# Designing a minibinder for a Gp6-like head-tail connector protein

The target is a bacterial Gp6-like head-tail connector protein, or possibly one domain of it. Its binding site is made of helical surfaces and adjoining loops, which a 65-residue minibinder meets with its first and third helices.

Target sequence: MSVIKLAVAKGYLDVIHNADDAKLQALLDGAEDEAAQYMNKALDDLSTDDGLPGSVVLGVMLLLQAAYQATPDDAEKLRRAAEVKLAPYRCGWGA

Starting binder: SSDDEEEFRELLKLLIKILKFYKKSGKNKRKYQELLQKIQNGEVKDEEEAMKVFRQITKLLDEEE

The predicted pose of the binder on its target:
């Protein structure tokens, strides 16, 4: 179960068919877990009446892209880019 | 700052990609097109406005489920 909807992720990744929905949901859950671990914050705690911060949405999408579409070489670049988006939200890090 | 401007531009790119996808395949094609046109007309000028569009997209997707 994810805070960001699978349909959002499918639109971002340009996935028209439904054949990978279970795989994509699992990878999206994993990307959200990775983001939460990096920030030391649950995404539910960051989600307000206005939703998640834009940086967090971008970071999770980059992690998901790394897991689903990226070549091995590109995946590391995407993961580092995701960390840049998530870093401002790290608990106790340098706030 | 340059980081804020880069984040805003990347957020717009994400929104445009999602909107173009659902303009073709979504149940509320007209509404997705209206949101896309708002961005393309320059009516979304900062991150706050971009996140309002994101929430509107999420709401439309909920209505389709």
């Amino acid at each position: 179960m994810s805070v960001i909807k699978l349909a959002v992720a499918k639109g971002y990744l340009d996935v028209i068919h439904n054949a990978d929905d279970a795989k994509l949901q699992a990878l999206l859950d994993g990307a959200e877990d990775e983001a939460a671990q990096y920030m030391n914050k649950a995404l539910d705690d960051l989600s307000t009446d206005d939703g998640l911060p834009g940086s967090v949405v971008l970071g999770v999408m980059l992690l998901l892209q790394a897991a689903y579409q990226a070549t091995p070489d590109d995946a590391e670049k995407l993961r580092r880019a995701a960390e840049v988006k998530l870093a401002p939200y790290r608990c106790g890090w340098g706030a | 700052s340059s980081d804020d401007e880069e984040e805003f531009r990347e957020l717009l790119k994400l929104l445009i990609k999602i909107l173009k996808f659902y303009k073709k395949s979504g149940k509320n094609k007209r509404k997705y097109q209206e949101l896309l046109q708002k961005i393309q007309n320059g009516e979304v000028k900062d991150e706050e406005e971009a996140m309002k569009v994101f929430r509107q997209i999420t709401k439309l997707l909920d209505e389709e489920e």

All structures and binding outcomes here are computed, and none has been measured. Each design mutates the reference, meaning the best binder so far, and is compared with it. Mutations are carried forward only when a design becomes the new reference.

## 1. E10D/K17L/M51K

In helix 1, binder E10 rests on target L58 and binder K17 on target Y12; in helix 3, binder M51 covers target G54. Does E10D/K17L/M51K compromise predicted binding?

Yes, severely, and no reliable pose emerges. A shorter acid, a lost charge or a new charge against the target's glycine could each contribute.

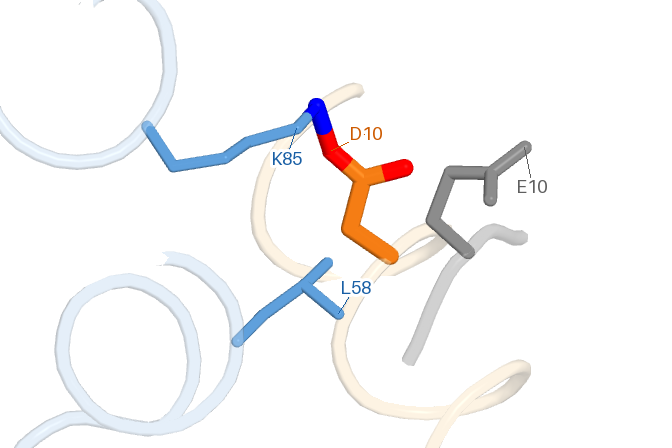
Binder E10D near target L58 and K85, with the old side chain gray, the new one orange and target residues blue. These views use one predicted model apiece and draw its polar contacts as dashes; the description keeps to bonds found in a majority of the models.

## 2. L61I

Binder L61, late in helix 3, lies against target A7 and V8. Does L61I represent an improvement in predicted binding?

No, it is a regression. Isoleucine touches the same residues, so the contacts leave this unexplained. Its branch close to the backbone may suit the helix less well.

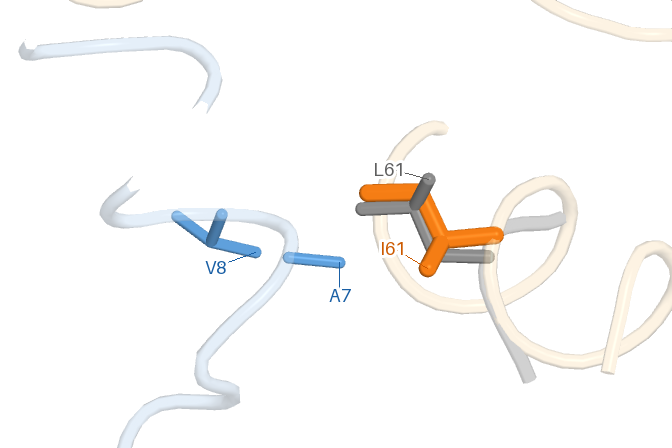
Binder L61I beside target A7 and V8.

## 3. K17F/I18V/T58V

Binder K17 leans on target Y12, binder I18 on target G11, and binder T58 on target K5. Is it true that K17F/I18V/T58V would impair recognition?

True: predicted recognition is badly impaired, and the binder's placement becomes uncertain. Glycine has no side chain to offer, so valine may fall short of target G11, though the other mutations could matter as much.

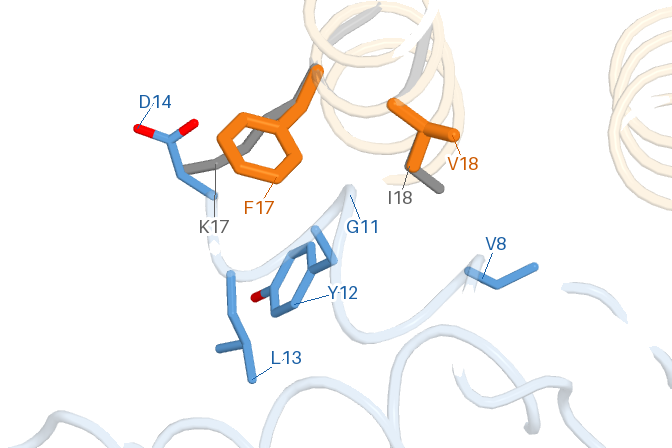
Binder K17F and I18V, laid onto the reference pose, near target V8, G11, Y12 and D14.

## 4. L11M/E47K/L61K

Binder L11 sits over target G54, binder E47 grazes target G54 and S55, and binder L61 meets target A7 and V8. What would you expect L11M/E47K/L61K to do to binding strength?

It is predicted to weaken it greatly, leaving no dependable pose. Lysine at binder position 61 brings charge to a nonpolar patch near target K5, a plausible cost that is not tested alone.

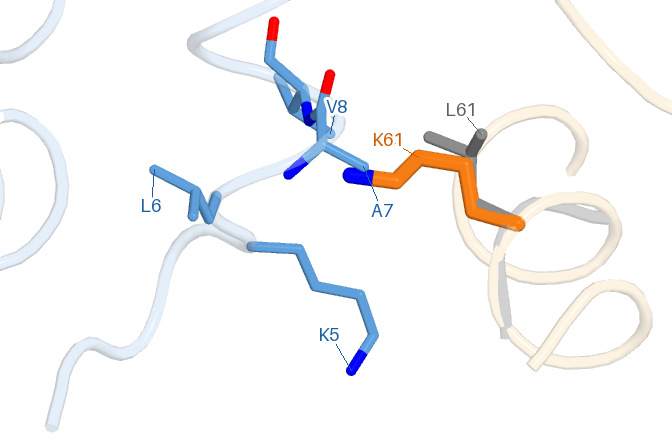
Binder L61K, laid onto the reference pose, near target K5, A7 and V8.

## 5. K17F/Y22T/F54Y

Binder K17 contacts target Y12. Binder Y22 rests on target A7 and hydrogen-bonds to its backbone, while binder F54 lies on target V8 and V57. Does K17F/Y22T/F54Y compromise predicted binding?

Yes, heavily, and the complex cannot be modelled with confidence. Threonine is probably too short to replace tyrosine's hydrogen bond, but the loss cannot be assigned to one mutation.

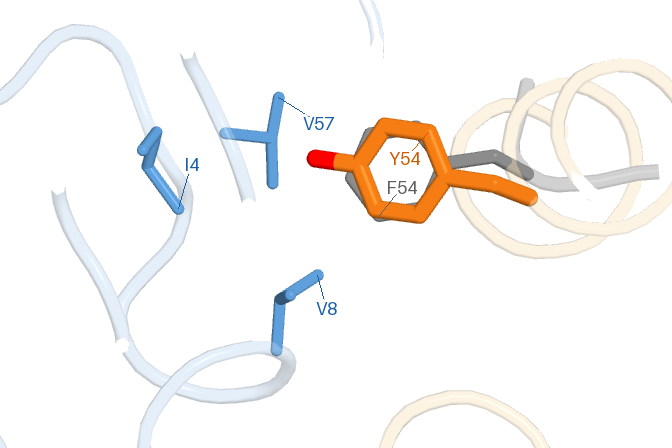
Binder F54Y near target I4, V8 and V57.

## 6. K17P

Binder K17 lies within helix 1, against the ring of target Y12. Does K17P improve predicted binding?

No, it is a large regression, with no trustworthy pose. Proline lacks the backbone NH that a helix needs, so it likely distorts helix 1 as well as removing lysine's long side chain.

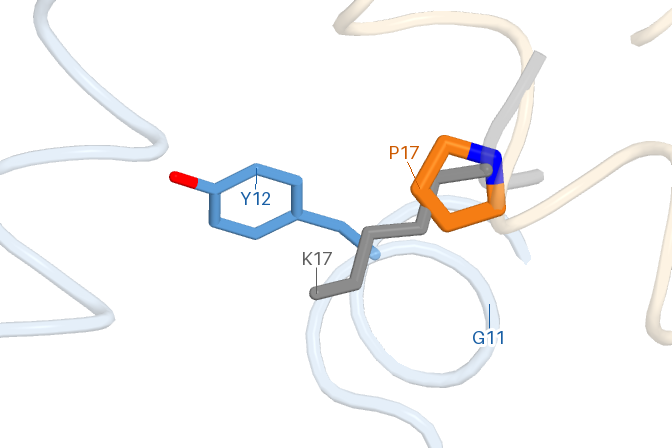
Binder K17P, laid onto the reference pose, near target G11 and Y12.

## 7. E6Y

Binder E6, early in helix 1, has no steady contact with the target. Would E6Y impair recognition?

Yes, predicted recognition suffers greatly. The tyrosine only brushes target K85. Binder E7 gains a salt bridge to that lysine, while binder E10 leaves target L58. This rearrangement may be unfavorable, though it hardly explains so large a loss.

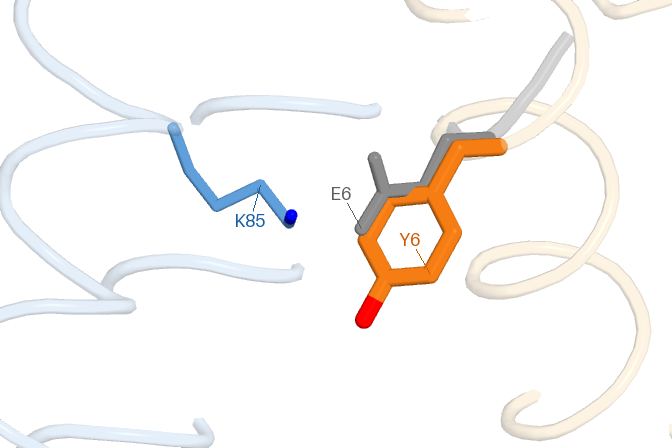
Binder E6Y near target K85.

## 8. L61H

Binder L61 covers the small nonpolar side chains of target A7 and V8. What would you expect from L61H?

Much weaker predicted binding, with no well-defined pose. A flat, polar ring probably fits this patch poorly. Since isoleucine also falls short, both shape and hydrophobicity seem to matter.

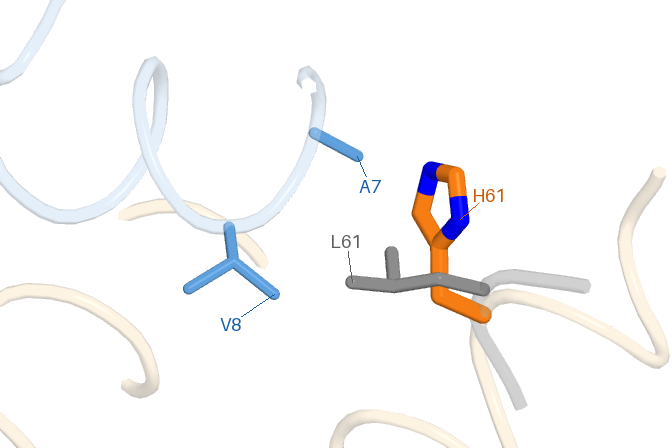
Binder L61H beside target A7 and V8.

## 9. R55I

Binder R55, in helix 3, lies along the target's loop residue D50 and hydrogen-bonds to its backbone. Does R55I compromise predicted binding?

Yes, severely, and the pose becomes unreliable. Isoleucine has neither arginine's reach nor its hydrogen-bond donors, and this acidic loop probably favors a long, positively charged partner.

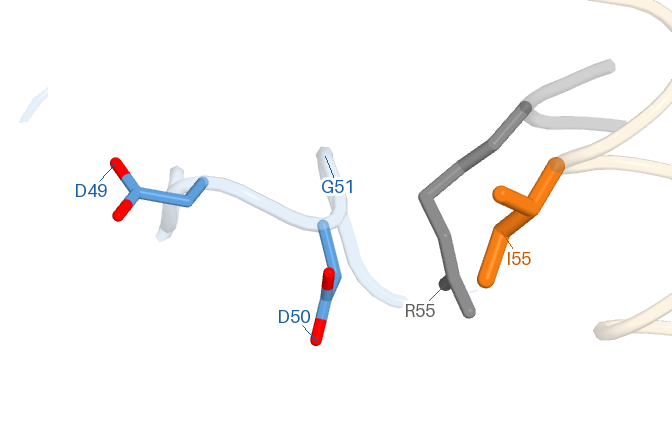
Binder R55I near target D49, D50 and G51.

## 10. E10Q/F54M/R55E

Binder E10 touches target L58, binder F54 covers target V8 and V57, and binder R55 holds the backbone of target D50. Is E10Q/F54M/R55E an improvement in predicted binding?

No, it is far worse, and no convincing pose is found. Glutamate may be repelled by the acidic loop, consistent with a need for binder R55, although the other mutations could add to the loss.

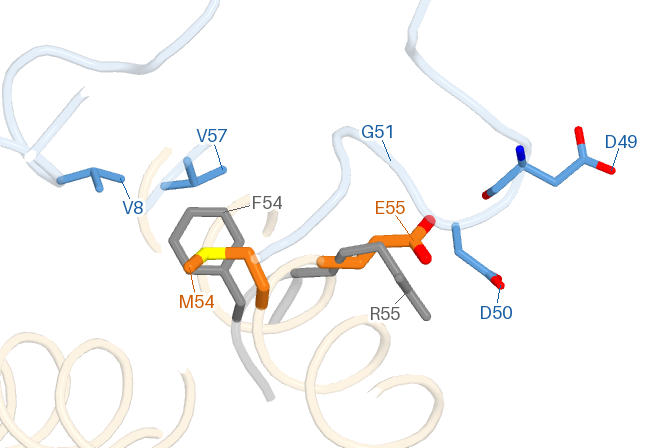
Binder F54M and R55E near target V8, D49, D50 and V57.

## 11. D62W

Binder D62, near the end of helix 3, touches target K5 and forms a salt bridge with it. Is it true that D62W would impair recognition?

True, and the predicted loss is large. Tryptophan still lies against target K5, but the salt bridge is gone. Bulk is apparently a poor substitute for the opposite charge here.

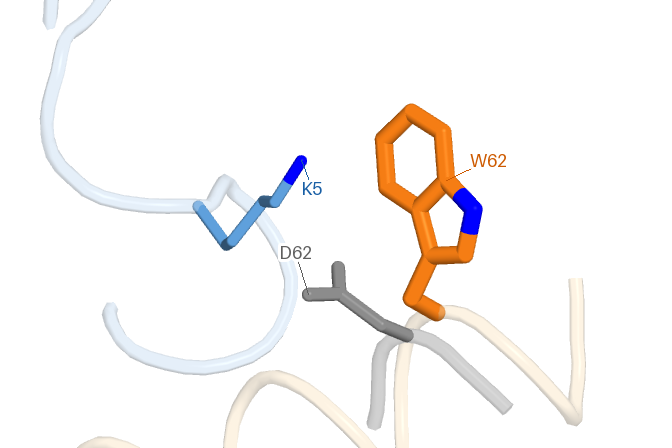
Binder D62W beside target K5.

## 12. E7S/I18S/F54Y

Binder E7 rests on target S55 and hydrogen-bonds to its backbone. Binder I18 meets target G11, and binder F54 meets target V8 and V57. What should E7S/I18S/F54Y do to binding strength?

It is predicted to weaken it sharply, with no credible pose. The small, polar serines may cover less of the target and destabilize helix 1, but no mutation is isolated.

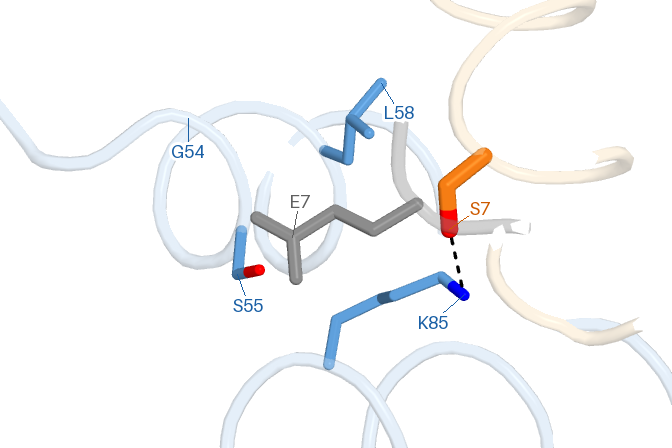
Binder E7S near target G54, S55, L58 and K85.

## 13. E7L

Binder E7 offers target S55 both side-chain contact and a hydrogen bond to its backbone. Does E7L compromise predicted binding?

No, it is an improvement, and this design becomes the reference. Leucine stays against target S55 without the hydrogen bond, while binder L14 loses touch with target M61. A nonpolar, helix-friendly side chain may be easier to bury here than a charged one.

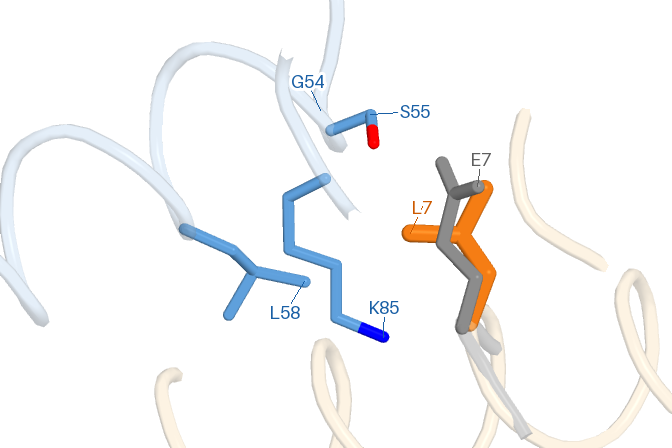
Binder E7L near target G54, S55, L58 and K85.

## 14. L7V/E10Y/L11N

In the new reference, binder L7 touches target S55, and binder L11 covers target G54 and L58. Binder E10 meets target L58 and forms a salt bridge with target K85. Does L7V/E10Y/L11N improve predicted binding?

No, it is a major regression, and the binder has no dependable placement. Removing the acid and replacing the leucines with shorter or polar residues probably disturbs both charge pairing and packing.

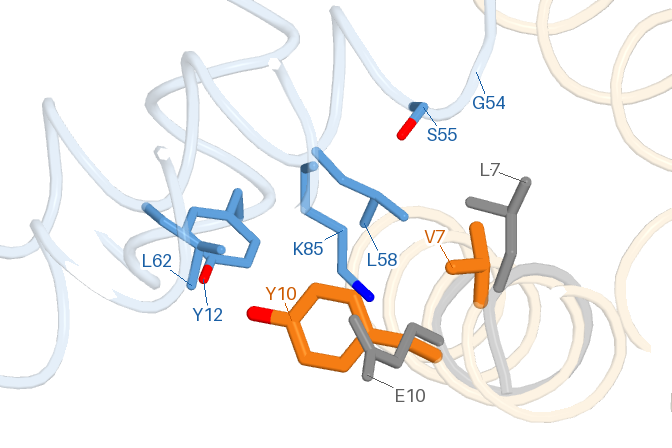
Binder E10Y and L7V, laid onto the reference pose, near target S55, L58 and K85.

## 15. E10L

Binder E10 lies against target L58 and pairs its charge with target K85. Would E10L impair recognition?

Yes, predicted recognition drops steeply. Leucine keeps the contact with target L58 but cannot form the salt bridge, which is the likely cost. Elsewhere, binder I18 loses its packing against target Y12, as does binder D62 against target K5.

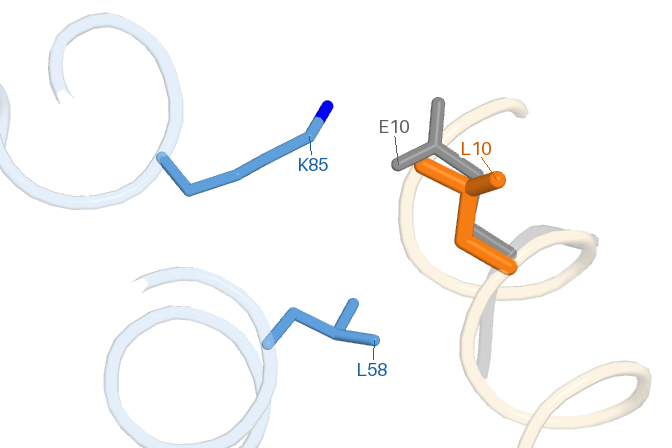
Binder E10L beside target L58 and K85.

## 16. L14F/F54Y/T58N

Binder L14 contacts target Y12 and L58, binder F54 contacts target V8 and V57, and binder T58 contacts target K5. What would you expect L14F/F54Y/T58N to do to binding strength?

It is predicted to strengthen it, and this design becomes the reference. Binder F14 keeps leucine's partners and also reaches target V8, V57 and M61, while binder Y54 and N58 retain their predecessors' contacts. Some packing is lost: binder E10 with target L58, binder I18 with target Y12, and binder L61 with target V8.

The larger ring at binder position 14 plausibly fills a hydrophobic hollow, though the gain belongs to the mutations together. F54Y is evidently tolerated here, so it need not have caused the losses in designs 5 and 12.

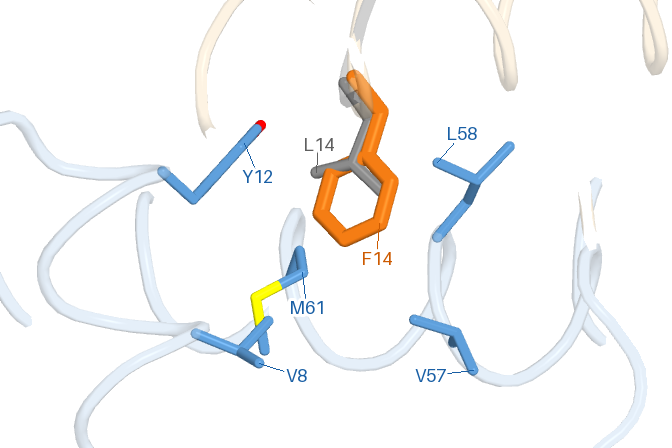
Binder L14F among target V8, Y12, V57, L58 and M61.

## 17. K17R/F21K/V53I

Binder K17 rests on target Y12, binder F21 spreads across target G11, D14, V15 and I16, and binder V53 makes no lasting target contact. Does K17R/F21K/V53I compromise predicted binding?

Yes, it does. Binder R17 trades packing on target Y12 for a hydrogen bond to its backbone. Binder K21 keeps target G11 and hydrogen-bonds to the backbone of target V15, while binder I53 stays clear of the target. The new hydrogen bonds probably fail to repay the lost packing.

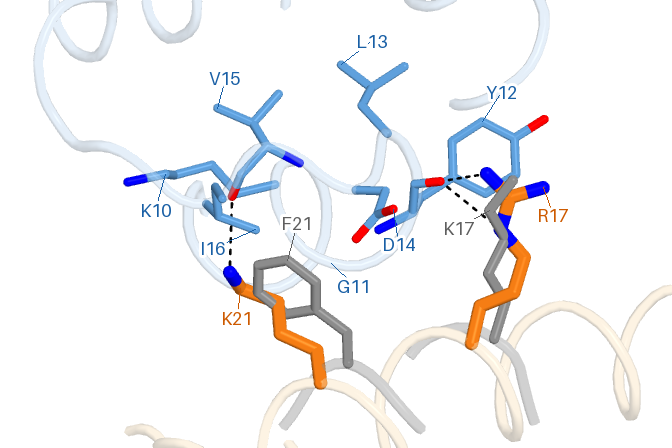
Binder F21K and K17R near target G11, Y12, D14, V15 and I16.

## What this target wants from a binder

The best binder is design 16, carrying E7L/L14F/F54Y/T58N. Its interface is modelled with confidence, and its predicted binding is far better than the starting binder's.

Final binder: SSDDEELFRELLKFLIKILKFYKKSGKNKRKYQELLQKIQNGEVKDEEEAMKVYRQINKLLDEEE

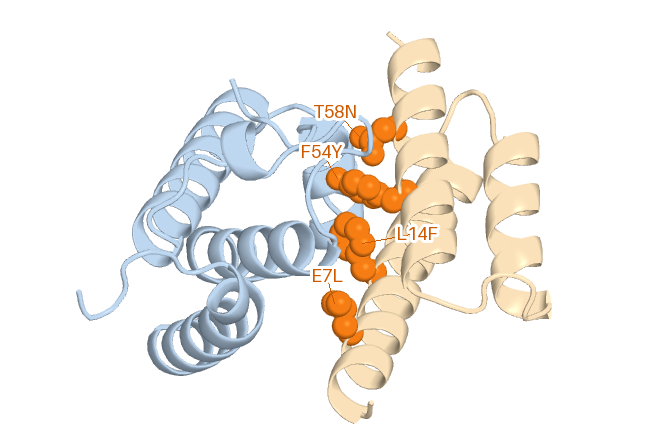
The final complex, with the target pale blue, the binder pale orange and the side chains that differ from the start as orange spheres.

The predictions favor a hydrophobic center, with binder F14 among target V8, Y12, V57, L58 and M61, and binder Y54 on target V8 and V57. Binder L11 and M51 cover target G54, binder K17 leans on target Y12, and binder F21 spans the loop at target D14 to I16. Binder Y22 hydrogen-bonds to the backbone of target A7, and binder N58 meets target K5. The case for these side chains rests largely on contacts and combined mutations.

Single mutations give firmer guidance. The predictions favor leucine at binder position 7, against target S55, and at binder position 61, beside target A7. They also favor complementary charges around the center: binder E10 for target K85, binder D62 for target K5, and binder R55 for the loop at target D50.

They argue against replacing those charges with hydrophobic residues, putting proline within helix 1, using isoleucine or histidine at binder position 61, or adding tyrosine at binder position 6.